Engineer: The binder covers a largely nonpolar helical surface, edged by aspartates, on a phage gp6-like head-tail connector protein from Comamonadaceae.

The target sequence is: MAIELVTLGQAKAHLRVTHAHEDSDIQLKLNAATRMALAFLDRDVFSTQAELDAAVAAGTARPCPLLAADDDMDMVRAGILLTLGDLFANREEVVTGTITSQLPTGAKACLLPLRRMGA

The starting minibinder, our first baseline, is: MPDVDEEEILRNLARFAELGFSDELMKKWLFRYLRFLSYGEYSDEYYREVVETIFERYLARERAAAQ

Analyst: The structures and the shifts in binding all come from computation, with no measurement to confirm them. Residues are the binder's unless I assign them to the target.

Engineer: What happens with asparagine in place of Glu8, arginine in place of Trp29 and valine in place of Tyr33?

Analyst: Predicted binding is reduced, and the variant has no reliable pose. In the baseline's second helix, Trp29 lies against target Met75, Ala109 and Cys110 and hydrogen-bonds to that alanine's backbone, while Tyr33 meets target Pro113. Glu8 only grazes target Thr105. Arginine probably suits this nonpolar patch poorly, though no edit is isolated.

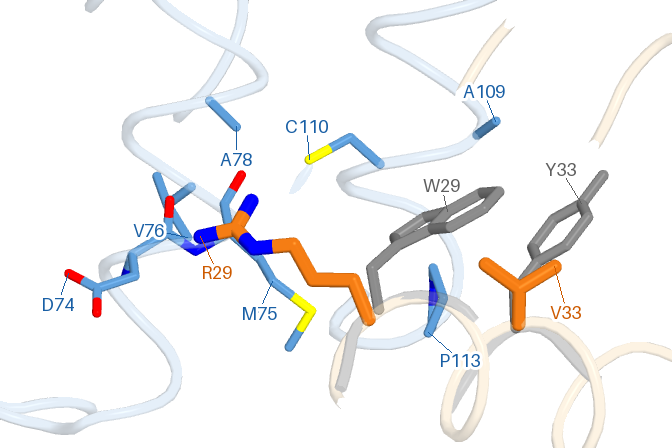
Arginine in place of Trp29 and valine in place of Tyr33, overlaid on the baseline pose, with old side chains gray, new ones orange and target residues, including Met75 and Pro113, blue. Only one of the repeated predictions is pictured each time, with dashes for its possible hydrogen bonds; the description keeps to bonds found in a majority of the models.

Engineer: And arginine in place of Lys28, with tyrosine in place of Trp29?

Analyst: That pair is expected to reduce affinity. Lys28, on the second helix, touches target Asp71 and hydrogen-bonds to its backbone. The new contacts are uncertain, but keeping a positive charge and an aromatic ring seems insufficient, so shape may matter.

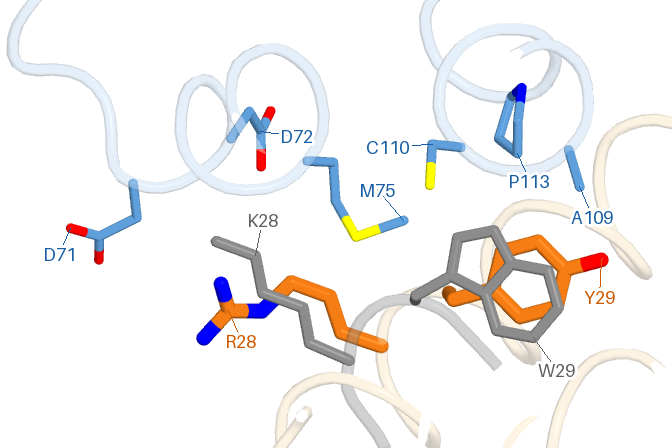
Tyrosine in place of Trp29 and arginine in place of Lys28, with target Asp71, Met75 and Ala109.

Engineer: What about leucine in place of Asn12 and phenylalanine in place of Arg32?

Analyst: Predicted binding is reduced, with no dependable placement. Asn12 only brushes target Gly106 and Ala109, whereas Arg32, on the second helix, forms a salt bridge with target Asp72 and rests on target Pro113. Phenylalanine cannot pair with that charge, a plausible cost.

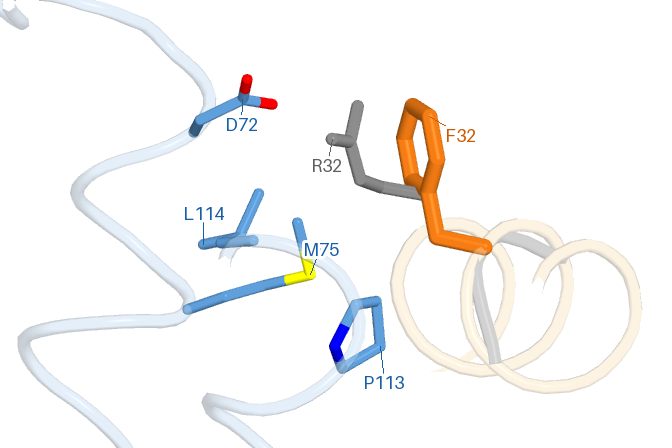
Phenylalanine in place of Arg32, overlaid on the baseline pose, with target Asp72 and Pro113.

Engineer: Take glutamine in place of Leu19, glutamate in place of Arg32 and lysine in place of Tyr33.

Analyst: Expected affinity falls, and the pose is unresolved. Leu19, on the first helix, contacts target His14 and Leu82. Glutamate could repel target Asp72, and lysine would offer target Pro113 a charged chain where it had a ring.

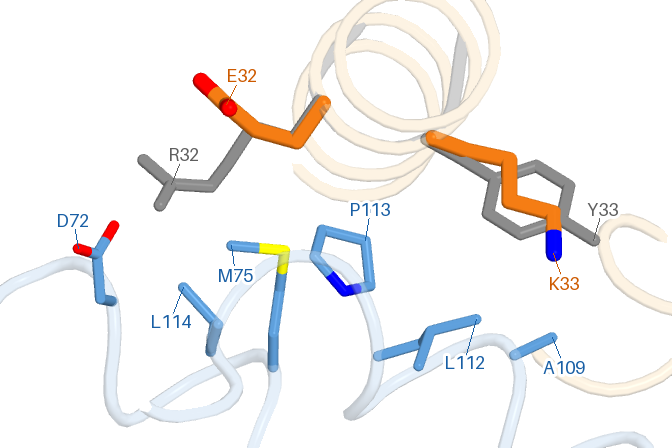
Glutamate in place of Arg32 and lysine in place of Tyr33, overlaid on the baseline pose, with target Asp72 and Pro113.

Engineer: How do histidine in place of Leu25 and alanine in place of Tyr33 fare?

Analyst: They reduce predicted binding. Leu25, on the second helix, sits against target Asp74 and Met75. Without a trustworthy pose, I can only infer that polar histidine and short alanine provide less nonpolar contact.

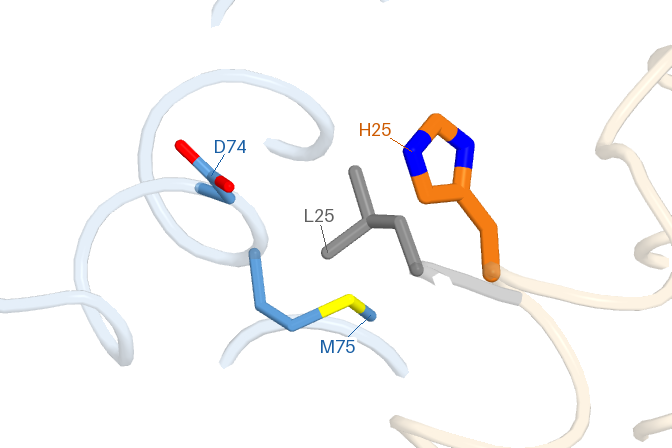
Histidine in place of Leu25, with target Asp74 and Met75.

Engineer: Suppose we have leucine in place of Asn12, arginine in place of Phe16 and phenylalanine in place of Leu25.

Analyst: Predicted binding is reduced, and no clear arrangement emerges. Phe16 reaches from the first helix to target Leu82 and Cys110. Burying a charge there is probably costly, and a ring at position 25 might crowd its neighbors.

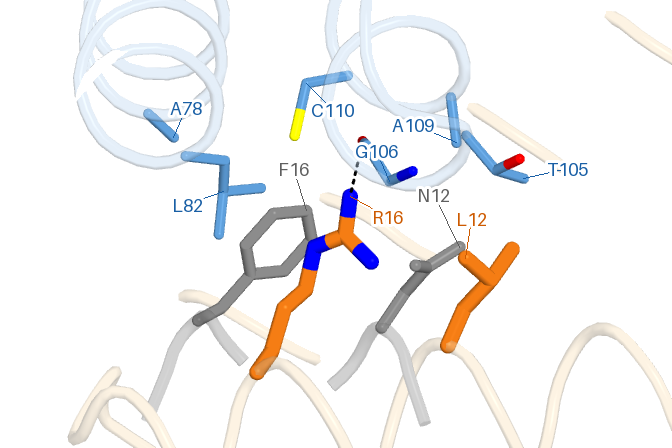
Arginine in place of Phe16 and leucine in place of Asn12, with target Leu82, Gly106 and Cys110.

Engineer: What of methionine in place of Phe16, alanine in place of Glu18 and leucine in place of Met26?

Analyst: Predicted binding is essentially unchanged, so the baseline stays. Met16 keeps target Cys110 but loses target Leu82, and positions 18 and 26 make no lasting contact before or after. Lys28 also loses its hydrogen bond, and Phe36 its contact with target Pro113. A flexible nonpolar chain seems tolerable at 16, though the contacts don't explain why these losses cost so little.

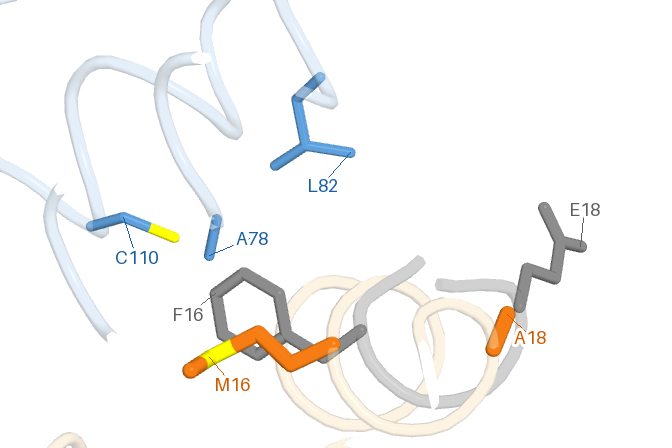
Methionine in place of Phe16 and alanine in place of Glu18, with target Ala78, Leu82 and Cys110.

Engineer: And methionine in place of Phe21, with alanine in place of Lys28?

Analyst: This variant is expected to reduce affinity, and its placement is uncertain. Phe21, in the loop between the first two helices, touches target Ala78. Alanine cannot make lysine's side-chain hydrogen bond, but either edit could be responsible.

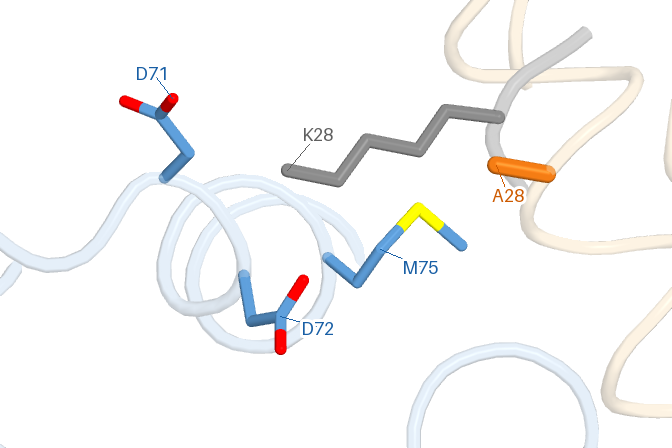
Alanine in place of Lys28, with target Asp71, Asp72 and Met75.

Engineer: At the same positions, what about histidine in place of Phe21 and tyrosine in place of Lys28?

Analyst: Predicted binding is reduced, with no credible pose. Histidine makes the loop more polar, and tyrosine removes a positive charge near the target's aspartates. Both could contribute.

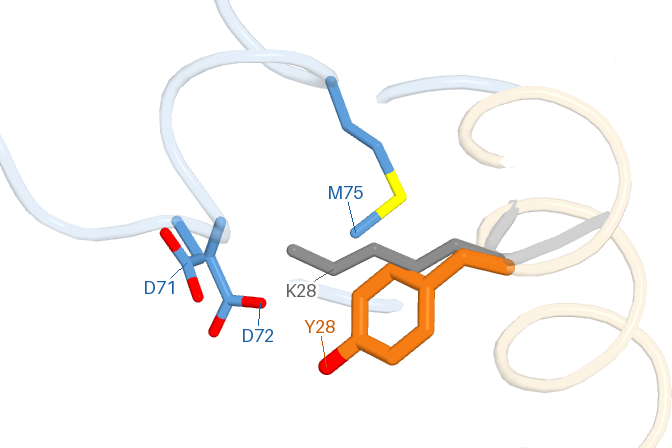
Tyrosine in place of Lys28, overlaid on the baseline pose, with target Asp71 and Asp72.

Engineer: Consider histidine in place of Glu8, serine in place of Arg15 and phenylalanine in place of Arg32.

Analyst: Modelled affinity drops, and the new contacts cannot be assigned. Arg15, on the first helix, leans on target Leu82, which serine may be too short to reach. Phenylalanine again rules out position 32's salt bridge.

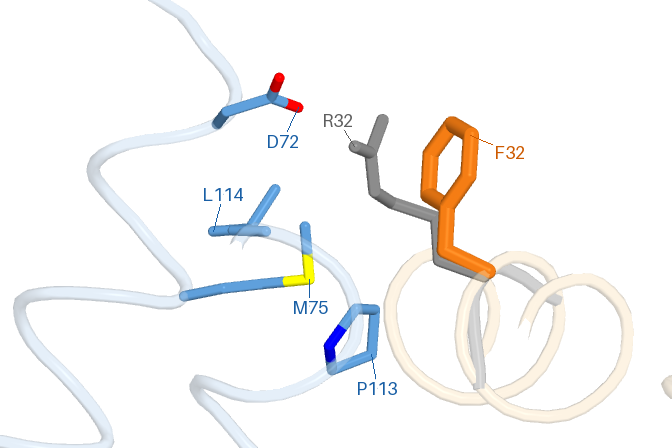
Phenylalanine in place of Arg32, overlaid on the baseline pose, with target Asp72, Met75 and Pro113.

Engineer: What follows from proline in place of Glu8 and glutamate in place of Leu25?

Analyst: Reduced predicted binding, without a settled pose. Proline may disturb the first helix, while glutamate would bring negative charge beside target Asp74, where leucine offers uncharged packing.

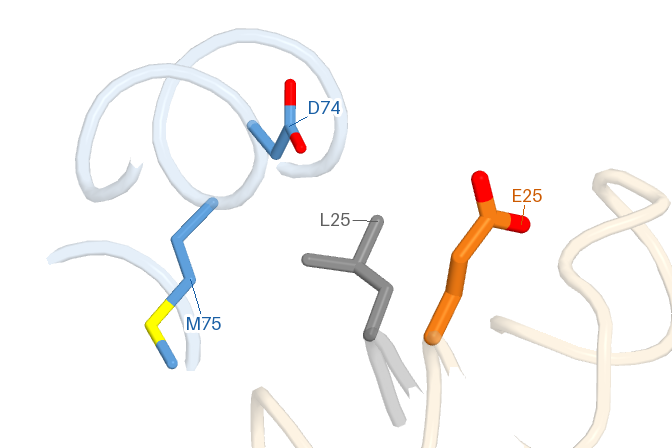
Glutamate in place of Leu25, with target Asp74 and Met75.

Engineer: How about isoleucine in place of Phe16, alanine in place of Phe21 and phenylalanine in place of Arg32?

Analyst: Together they are expected to reduce affinity, so the starting design remains the baseline. The pose is unclear, but two contacting rings and the charge paired with target Asp72 are gone, and any of these might matter.

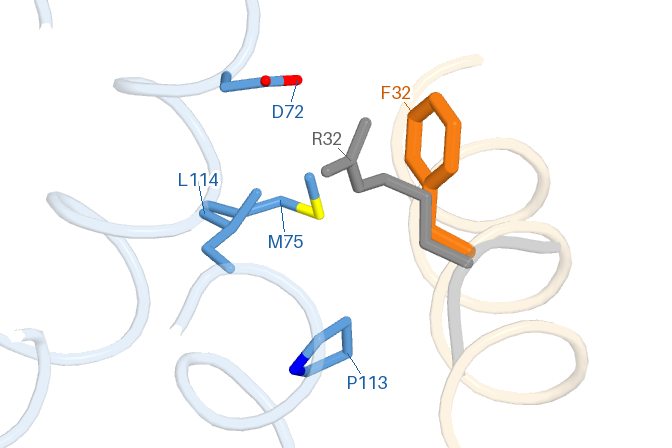
Phenylalanine in place of Arg32, overlaid on the baseline pose, with target Asp72, Pro113 and Leu114.

Engineer: And alanine in place of Leu19, with leucine in place of Phe21?

Analyst: Predicted binding is greatly improved, and this becomes the baseline. Position 19 trades target His14 for target Ala78 while keeping target Leu82. Position 21 moves from target Ala78 to target Asp74 and Met75. Smaller nonpolar side chains may let the helix end and loop sit more snugly, although neither edit can be credited alone.

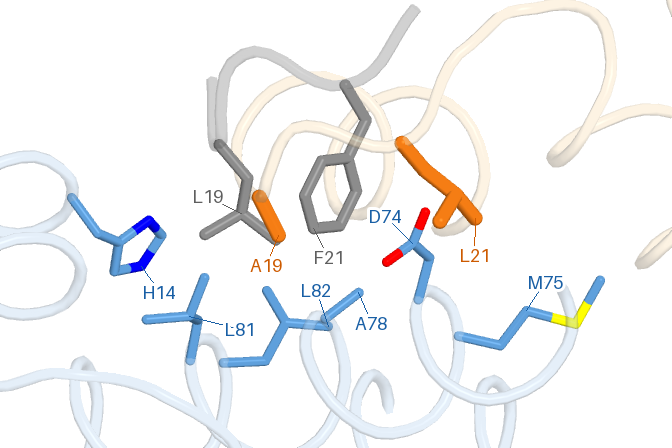
Alanine in place of Leu19 and leucine in place of Phe21, with target His14, Asp74, Met75, Ala78 and Leu82.

Engineer: What do alanine in place of Glu18 and arginine in place of Glu24 do?

Analyst: They are expected to enhance affinity, and both carry forward. Glu24, on the second helix, has no stable partner, whereas Arg24 forms a salt bridge with target Asp71, which Leu25 now touches too. Glu18 skims target His14 and Arg16, and Ala18 only the histidine. Matching the acidic edge is a likely explanation, though that edit is not isolated.

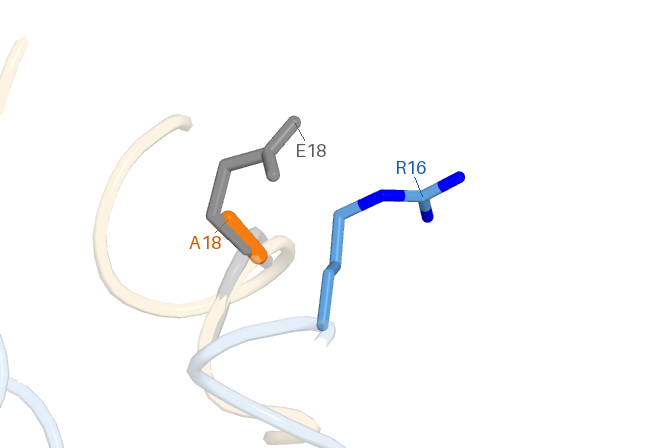
Alanine in place of Glu18, with target Arg16.

Engineer: What about tyrosine in place of Phe16 and tryptophan in place of Arg32?

Analyst: Predicted binding is sharply reduced, with no reliable pose, so neither is kept. Tyrosine's hydroxyl may fit poorly where Phe16 meets target Leu82 and Cys110, and bulky tryptophan cannot replace the salt bridge to target Asp72.

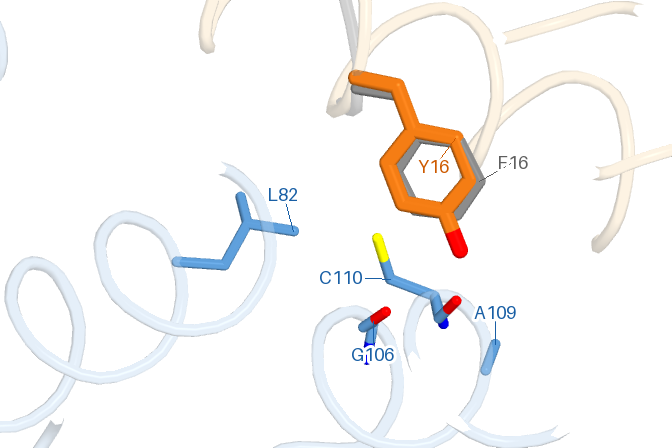
Tyrosine in place of Phe16, overlaid on the baseline pose, with target Leu82, Ala109 and Cys110.

Engineer: And glutamine in place of Arg15, isoleucine in place of Phe36 and alanine in place of Arg61?

Analyst: Predicted binding is improved, and all three are kept. Gln15 preserves the contact with target Leu82. In this baseline, Phe36 on the second helix meets target Leu112 and Ala119, while Ile36 meets target Leu112 and Pro113. Phe16 also gains target Ala109, and Tyr33 gains target Leu112, suggesting closer nonpolar packing. Position 61, on the third helix, has no persistent contact either way. Each edit's share is unknown.

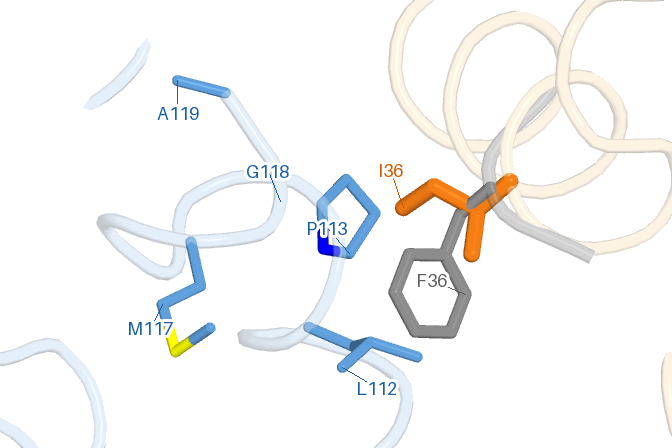
Isoleucine in place of Phe36, with target Leu112, Pro113 and Ala119.

Engineer: Which design is best overall?

Analyst: That one, with a confidently modelled interface and predicted binding far above the start. It carries Gln15, Ala18, Ala19, Leu21, Arg24, Ile36 and Ala61.

Its sequence is: MPDVDEEEILRNLAQFAAAGLSDRLMKKWLFRYLRILSYGEYSDEYYREVVETIFERYLAAERAAAQ

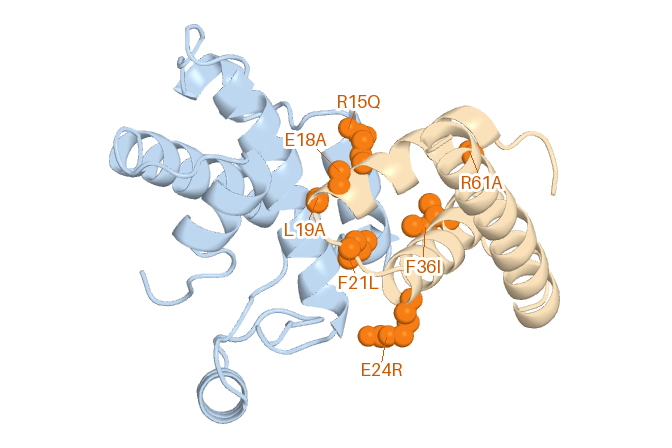
The whole final complex, with the target pale blue, the binder pale orange and side chains that differ from the start as orange spheres.

Engineer: So what does this target want from a binder?

Analyst: The predictions favor a nonpolar center. Phe16 covers target Leu82, Ala109 and Cys110, while Trp29 spans target Met75, Ala109, Cys110 and Pro113 and hydrogen-bonds to the backbone there. Around them, they favor small Ala19 against target Ala78 and Leu82, aliphatic Leu21 and Leu25 against target Asp74 and Met75, and aromatic Tyr33 with branched Ile36 over target Leu112 and Pro113. Position 15 can reach target Leu82 without a charge.

At the acidic edge they favor positive side chains, with Arg24 pairing with target Asp71, and Lys28 and Arg32 with target Asp72. They argue against charged or more polar side chains at 16 and 25, replacing Trp29 or Tyr33, and removing the positive charge at 28 or 32. Every variant combines edits, so each preference for a single position remains an inference.